Variants of an antibody Fv against a Nocardia protein

The target is a carboxypeptidase-like regulatory domain-containing protein from Nocardia.

Target sequence: MTPALIRGVVDSPVGPVAFASVYLESAPAPVPDVAAMTGEDGGFVLAGVGPGRYRIGVNAPGYDPRHVEFVLGVDDRFLRVRVE

Starting Fv, with heavy and light chains each numbered sequentially: VH: QVQLVQSGAEVKKPGASVKVSCKASGYTFTDHFMHWVRQAPGQGLEWMGYIRPKKGETKYNEKFKGKATMTSDTSASTAYMELSSLRSDDTAVYYCAREDDENDGLIAYWGQGTTVTVSS VL: DIVMTQSPSTLSASVGDRVTITCKASQSVSNFLAWYQQKPGKAPKLLISDITYLQSGVPSRFSGSGSGTEFTLTISSLQPDDFATYFCQQSRRPPLTFGQGTKLEIK

This is the structural model for those sequences.
């Protein structure tokens, strides 16, 4: 069984945010000590660790830190995270 | 359970103003942006803007700058939209709408709408 | 502004039909495309977010597809409850914009 993916975009008032750090803060299973880095389009991908409740953090230089809680099922999840 | 309850229908003459209220319940009012969307009779939906209740920050569709003023009262968990200098083409149903719990910018919860009729 | 154009404007169909509604954006909206259903006298209801993500309580006969600038809402087997007006909406860039709507009528 392929784990569901957590996909998304980090956005701001002036457009997509490249090189933001996106990481799991909590998850249904032990959290790997790794972070995704957003690309030029602000996009990111994290691998899920099973269905359940997640919390992710987003840090980018020059922006306030952002935290998002959500539920991941068996299908991939797409998130838009606004930083300011 | 998220609920948005809007004030009742209004009939106004050209040149008057109207203030529509949107009382929120079932969540922490300051945690989510509130949007306003209008629908003229027989027409589609037009986004008017949003307010961020936590800081009172607003963003307006350019089309409605000078026409609409969005405010909120955090102690009453209520968003407001005032329309000034009403004209007959301001006749529409006006909705307040809250963003999704998880995705910023996604409109997910809608009030029942407030009909504003402007006639001479 | 990003212009969202739906086709057709009106669609006549029978219970049990497969119907498709198309939405085109004037520039890429990435994954920030939603579909709403609206019945007369009621507020819009969110059906699908992020092109394909079906909202809780929405029947599985509804599905969404597409990418970038072209998107499709499909109802695999039309039910009486599905006769309504459908809107696509982009949330990539303000001003947020809706398609003009597609009215799905009983044939």
């Amino acid at each position: 069984m392929t784990p569901a993916l957590i996909r998304g975009v980090v956005d701001s008032p002036v457009g997509p945010v490249a090189f933001a750090s996106v990481y799991l803060e909590s998850a249904p299973a032990p959290v790997p000590d790794v972070a995704a880095m957003t690309g030029e389009d602000g996009g990111f991908v994290l691998a899920g660790v099973g269905p359940g409740r997640y919390r992710i953090g987003v840090n980018a230089p020059g922006y306030d830190p952002r935290h998002v809680e959500f539920v991941l099922g068996v299908d991939d999840r797409f998130l838009r995270v606004r930083v300011e | 359970q998220v609920q948005l309850v809007q004030s009742g229908a209004e009939v106004k003459k050209p040149g008057a103003s109207v203030k529509v209220s949107c009382k929120a319940s079932g969540y922490t009012f300051t945690d989510h942006f509130m949007h306003w969307v209008r629908q003229a009779p027989g027409q589609g939906l037009e986004w008017m803007g949003y307010i961020r209740p936590k800081k009172g920050e607003t963003k307006y569709n350019e089309k409605f700058k000078g026409k609409a003023t969005m405010t909120s009262d955090t102690s009453a968990s209520t968003a407001y939209m005032e329309l000034s200098s009403l004209r007959s083409d301001d006749t529409a149903v006006y909705y307040c709408a809250r963003e999704d719990d998880e995705n910023d910018g996604l409109i997910a919860y809608w009030g029942q709408g407030t009909t504003v009729t402007v006639s001479s | 502004d990003i212009v969202m154009t739906q086709s057709p404007s009106t669609l006549s169909a029978s219970v049990g039909d497969r119907v498709t509604i198309t939405c085109k954006a004037s520039q890429s909206v990435s994954n920030f495309l939603a579909w709403y259903q609206q019945k007369p006298g009621k507020a819009p209801k969110l059906l699908i977010s992020d092109i394909t993500y079906l909202q809780s309580g929405v029947p599985s006969r509804f599905s969404g597809s597409g990418s970038g600038t072209e998107f499709t809402l499909t109802i695999s087997s039309l039910q009486p409850d599905d006769f309504a007006t459908y809107f696509c909406q982009q949330s990539r860039r303000p001003p947020l914009t809706f398609g003009q709507g597609t009215k799905l009528e009983i044939k």

All structures and outcomes here are computed predictions that no measurement has verified.

The first mutant is light R92->K, in CDR-L3, where the arginine only grazes target R80. Swap in this lysine and the Fv ends up a stronger predicted binder. K92 also just grazes R80, so the contacts do not explain the gain. This mutant becomes the running best.

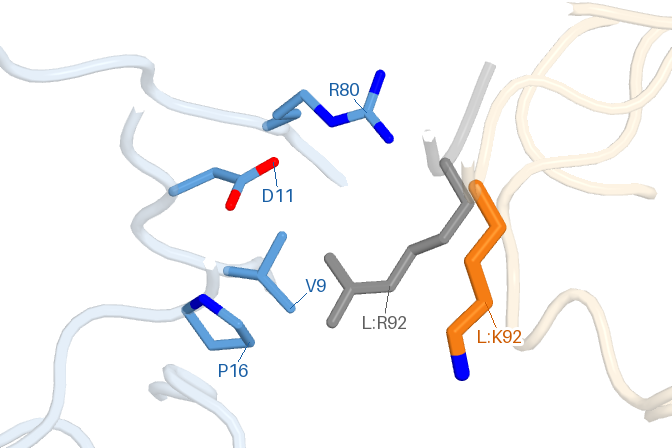
Light R92->K near target V9, D11, P16 and R80, with the old side chain gray, the new one orange and target residues blue. Each close-up shows one of several predicted models, with close polar atoms joined by dashes; only those that persist from model to model count as bonds in the text.

Next is heavy R52->K, in CDR-H2. The arginine lies against target E84 and forms a salt bridge with it. Modelled with the target, the lysine variant is seemingly a far weaker binder. It has no reliable pose from which to read contacts. Lysine keeps the positive charge, so charge alone cannot account for the loss. R52 stays.

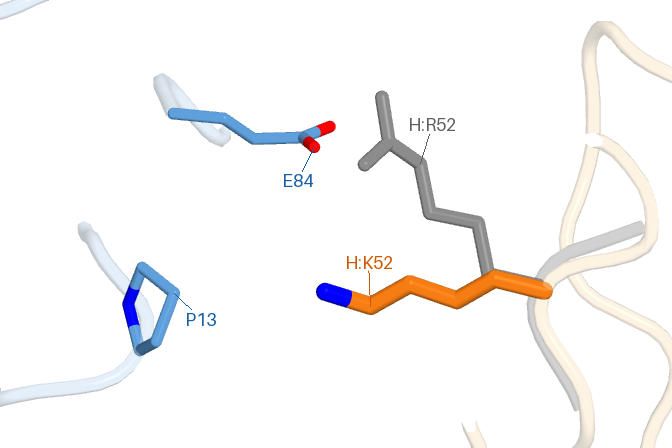
Heavy R52->K, overlaid on the earlier design's pose, with target P13 and E84.

Light P94->Y replaces a CDR-L3 proline that has no consistent contact with the target. As a variant of the running best, it is predicted to be a much weaker binder. Its placement is uncertain. The rigid proline may help shape the loop, or the tyrosine ring may not fit. The edit is dropped.

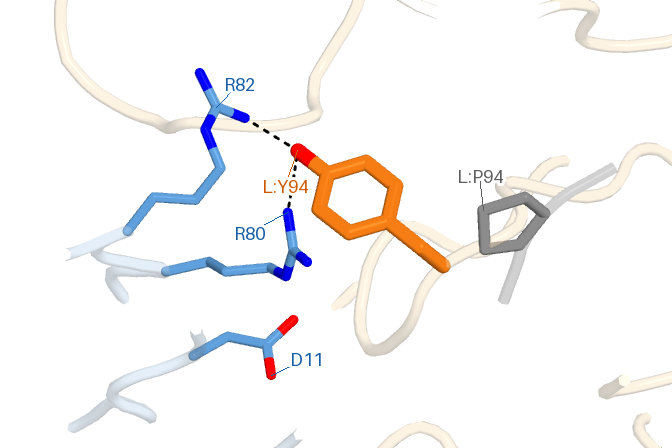
Light P94->Y with target D11, R80 and R82.

Heavy N103->K comes paired with light S91->N. N103, in CDR-H3, hydrogen-bonds to the backbone of target F78 and R80 and rests on L79, while the backbone of light S91 bonds to target R80. Our model estimates that the pair greatly diminishes binding. No dependable complex emerges. A lysine may be unwelcome among the target's arginines, but the edits cannot be judged separately. Neither is kept.

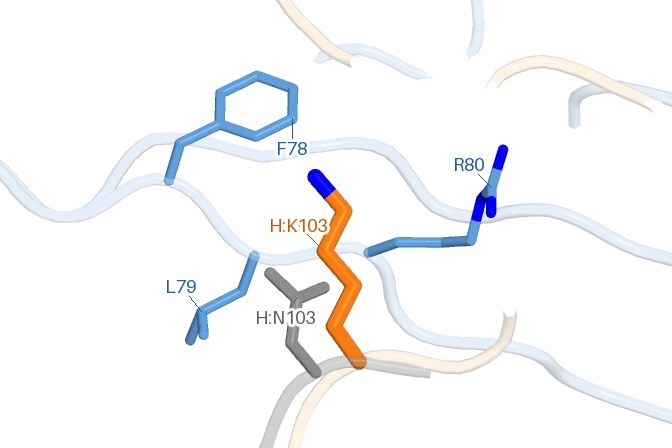
Heavy N103->K, overlaid on the earlier design's pose, with target F78, L79 and R80.

Light F32->R changes a CDR-L1 ring that sits against target V9, F78 and R80. Should it be adopted, the target is expected to be held far more weakly. The model cannot place this mutant with confidence. Repulsion between the new arginine and target R80 is a plausible cause, and light F32 remains.

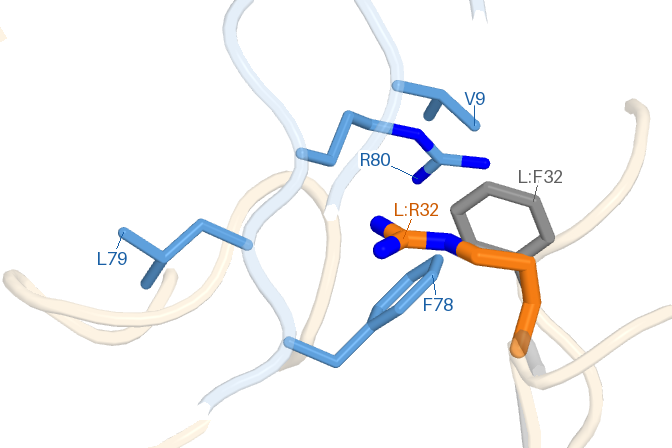
Light F32->R, overlaid on the earlier design's pose, with target V9, F78, L79 and R80.

Heavy E99->W replaces the CDR-H3 glutamate that forms a salt bridge with target R82. Swap in tryptophan and predicted binding ends up far weaker. There is no settled pose, probably because a bulky neutral ring cannot pair with the arginine as a carboxylate does. E99 stays.

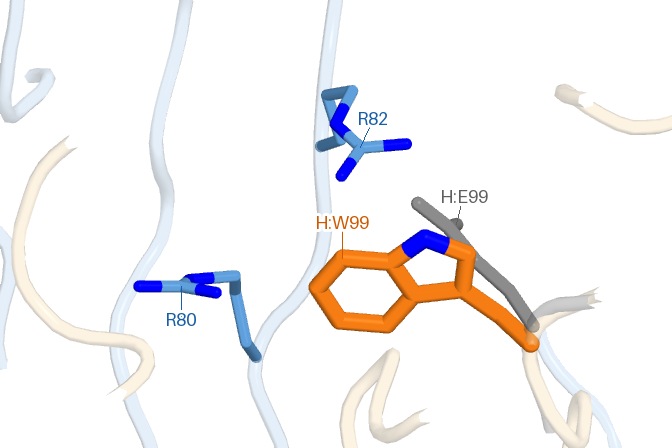
Heavy E99->W, overlaid on the earlier design's pose, with target R80 and R82.

Heavy D104->L is also in CDR-H3. The aspartate forms a salt bridge with target R66, shares a backbone-to-backbone hydrogen bond with R80, bonds to the backbone of R82, and lies against R80 and R82. The modelled leucine variant appears to be a much weaker binder. Its pose is unresolved. Leucine has a similar branched shape, but its side chain offers neither charge nor hydrogen bonds, which likely explains the loss. The edit is set aside.

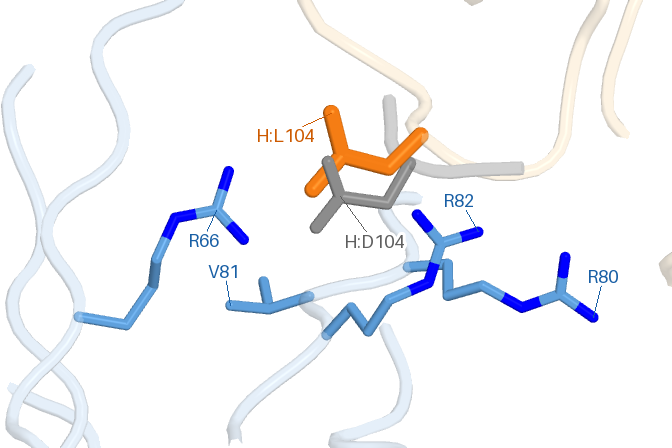
Heavy D104->L, overlaid on the earlier design's pose, with target R66, R80, V81 and R82.

Heavy F33->Y adds a hydroxyl to a CDR-H1 ring that rests on target R82. As a variant of the running best, it is a stronger predicted binder. Y33 keeps the R82 contact and now also touches target E84 and hydrogen-bonds to it. The gain probably comes from adding a polar contact while preserving the ring's packing. This is the new running best, with light K92 retained.

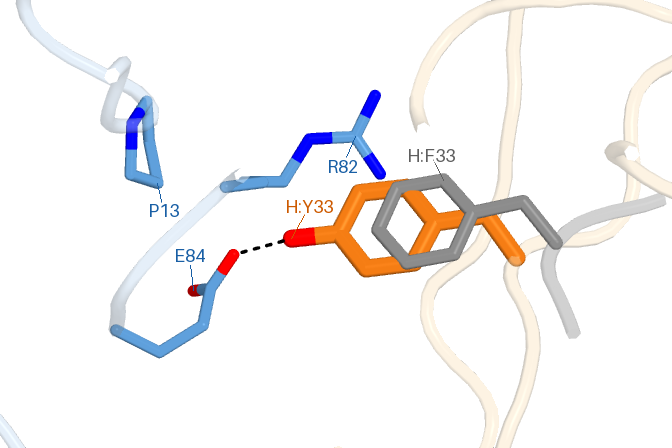
Heavy F33->Y with target P13, R82 and E84.

The next mutant combines heavy R52->N and heavy D104->E. R52 pairs with target E84, and D104 engages target R66 and the backbone of R80 and R82. Our model estimates that these edits sharply reduce binding. It gives no trustworthy pose. Glutamate keeps the charge, but its extra methylene may carry the carboxylate past its partners. This mutant alone cannot assign the blame, and it is not carried forward.

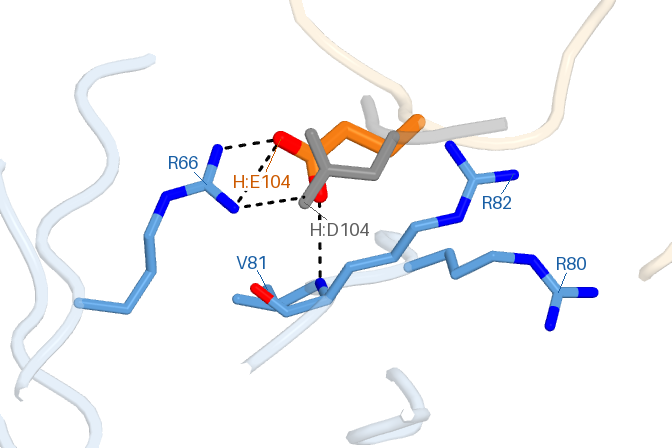
Heavy D104->E with target R66, R80, V81 and R82.

Heavy D104->G and heavy G105->L alter neighbours in CDR-H3. D104 holds target R66, R80 and R82, while G105 only brushes the latter two. Should both be adopted, the predicted hold on the target will be far weaker. No clear binding mode results. Loss of the carboxylate, crowding by leucine or a changed loop shape could each contribute. Both edits are dropped.

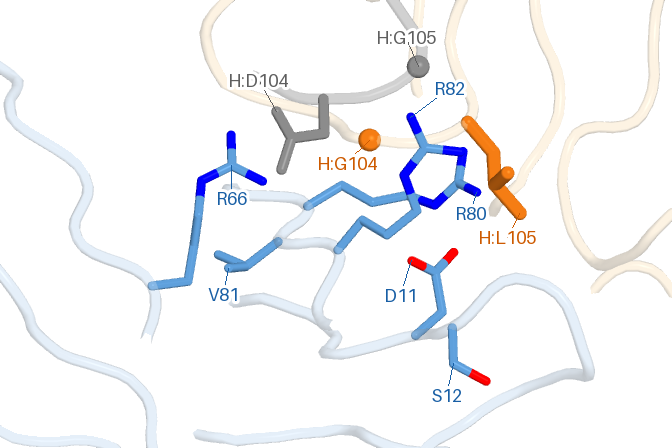
Heavy D104->G and G105->L with target D11, S12, R66, R80, V81 and R82.

Heavy R52->N now comes with light D50->E. R52 has its salt bridge to target E84, and D50, in CDR-L2, lies against target F78. Swap in both and the Fv ends up a stronger binder in the model. Heavy N52 hydrogen-bonds to target E84, light E50 still touches F78, and heavy N103 picks up a bond to the F78 backbone. Neither edit can take sole credit. A positive charge at heavy 52 is evidently dispensable here, which points to D104->E as the likelier problem in the earlier pairing. Both edits join the running best.

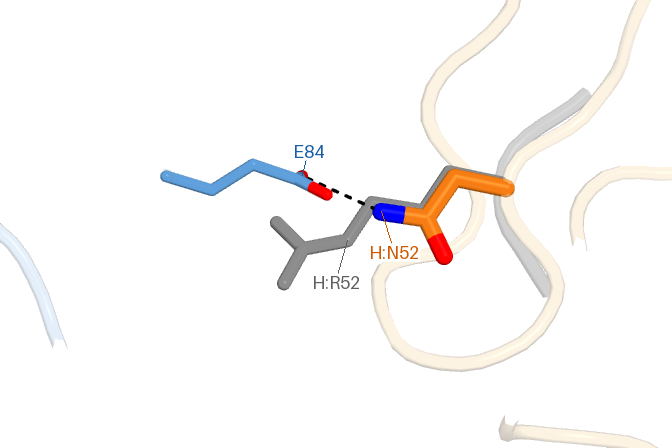
Heavy R52->N with target E84.

Heavy N103->S is paired with light N31->Y. N103 bonds to the backbone of target F78 and R80 and touches L79, while N31, in CDR-L1, rests on target F78. Modelled in complex with the target, this variant seems about the same as a binder. Heavy S103 keeps only the bond to the R80 backbone, and light Y31 still meets F78. Either the lost contacts matter little or the tyrosine makes up for them. The running best is unchanged.

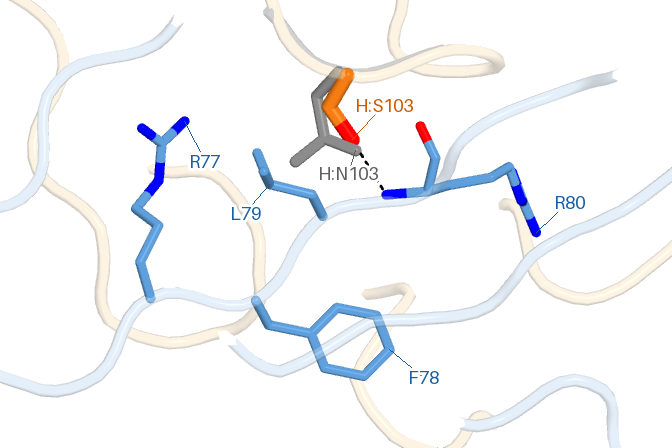
Heavy N103->S with target R77, F78, L79 and R80.

Heavy E99->R reverses the charge of the residue that pairs with target R82. As a variant of the running best, it is computed to be a far weaker binder. It finds no convincing pose, plausibly because arginine would now face arginine. Together with the tryptophan result, this suggests that the position needs its acid. E99 is retained.

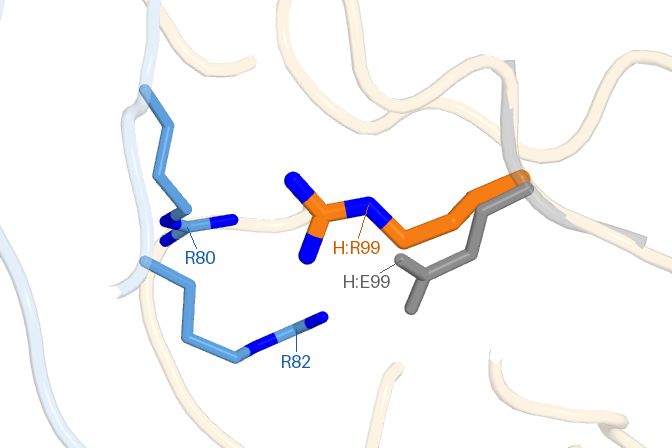
Heavy E99->R, overlaid on the earlier design's pose, with target R80 and R82.

Heavy D104->T comes with light N31->A. D104 links target R66 with the R80 to R82 stretch, and N31 touches target F78. Our model estimates that the pair weakens binding by a large margin. Heavy T104 still bonds to the backbone of R80 and R82, and light A31 still touches F78, but the R66 salt bridge is gone. Heavy E102 and N103 also lose their bonds to the backbone of target V71 and F78, respectively. The aspartate may therefore help seat the whole loop, though a cost from the alanine cannot be excluded. Neither edit is kept.

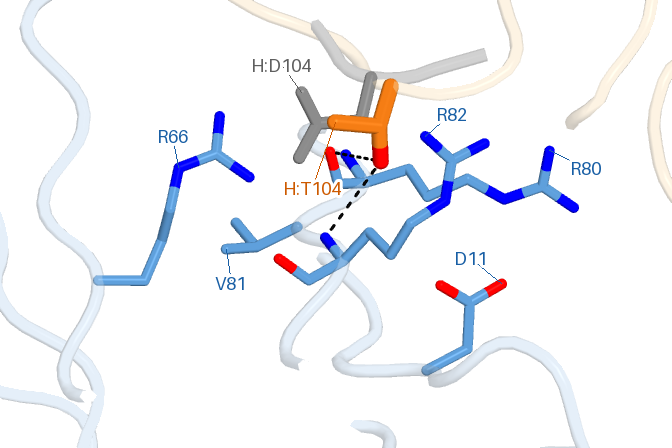
Heavy D104->T with target D11, R66, R80, V81 and R82.

Heavy D104->T is next combined with light S91->D. D104 has the contacts just described, and S91, in CDR-L3, bonds through its backbone to target R80. Should this pair be adopted, the target is predicted to be held more weakly. Light D91 keeps that bond and adds a salt bridge to R80. Heavy T104 hydrogen-bonds to target R80 and R82, but the R66 bridge and the same bonds from heavy E102 and N103 are lost again. The new salt bridge may be why the drop is smaller than in the previous mutant, although the two also differ at light 31. The running best stands.

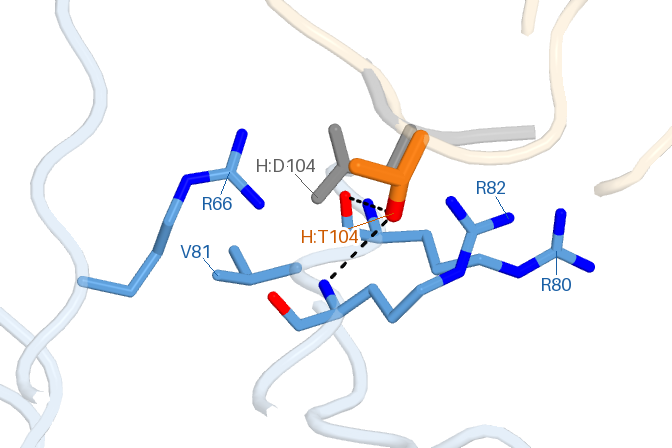
Heavy D104->T with target R66, R80, V81 and R82.

Light F32->E puts an acid in place of the ring that contacts target V9, F78 and R80. Swap it in and the Fv is expected to bind much like the running best. E32 still touches F78 and forms a salt bridge with R80, but no longer reaches V9. Light E50 gains a salt bridge to target R77 and a bond to the F78 backbone, while light S91 loses its bond to R80. The gains and losses appear to cancel, and the contrast with arginine at light 32 suggests that the sign of the charge matters. F32 stays.

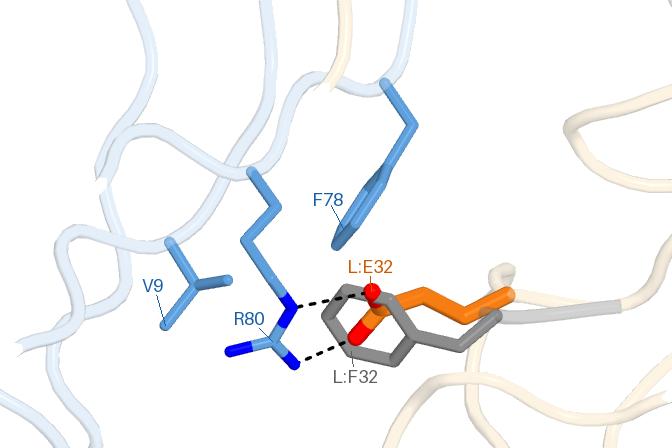
Light F32->E with target V9, F78 and R80.

The best design overall carries heavy F33->Y, heavy R52->N, light D50->E and light R92->K. It is predicted to bind far better than the start, and its interface is modelled with confidence.

Final sequence: VH: QVQLVQSGAEVKKPGASVKVSCKASGYTFTDHYMHWVRQAPGQGLEWMGYINPKKGETKYNEKFKGKATMTSDTSASTAYMELSSLRSDDTAVYYCAREDDENDGLIAYWGQGTTVTVSS VL: DIVMTQSPSTLSASVGDRVTITCKASQSVSNFLAWYQQKPGKAPKLLISEITYLQSGVPSRFSGSGSGTEFTLTISSLQPDDFATYFCQQSKRPPLTFGQGTKLEIK

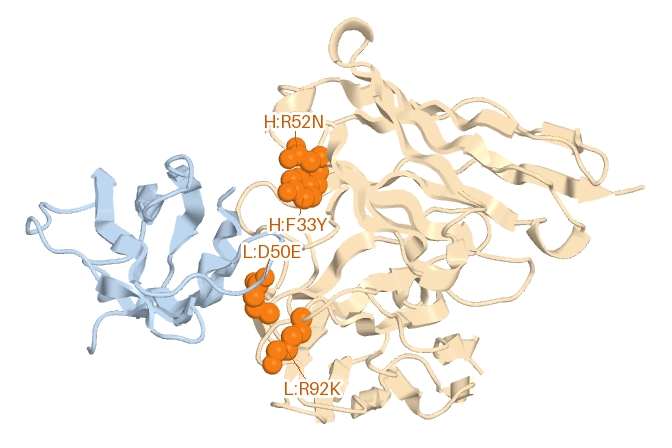
The whole final complex, with the target pale blue, the binder pale orange and the side chains that differ from the start as orange spheres.

The predictions favor a binder that meets this target's arginine-rich strands with acids and hydrogen-bonds to their backbone. CDR-H3 carries much of that interface, with heavy E99 paired to target R82, heavy E102 to R77 and heavy D104 to R66. Heavy 104 appears to need the short acid aspartate, since every mutant that replaces it fares worse, though only leucine is tried alone. At heavy 103, a small polar residue that reaches the target R80 backbone seems suitable.

Around this core, the predictions favor tyrosine at heavy 33, where it both lies on target R82 and bonds to E84. They also favor asparagine at heavy 52 together with glutamate at light 50, and lysine at light 92, whose backbone bonds to target R80 in the final complex. Light 32 can serve with either a phenylalanine ring or a glutamate beside target F78 and R80. The changes to avoid are arginine at heavy 99 or light 32, loss of the acids at heavy 99 and 104, lysine at heavy 52, and tyrosine in place of light P94.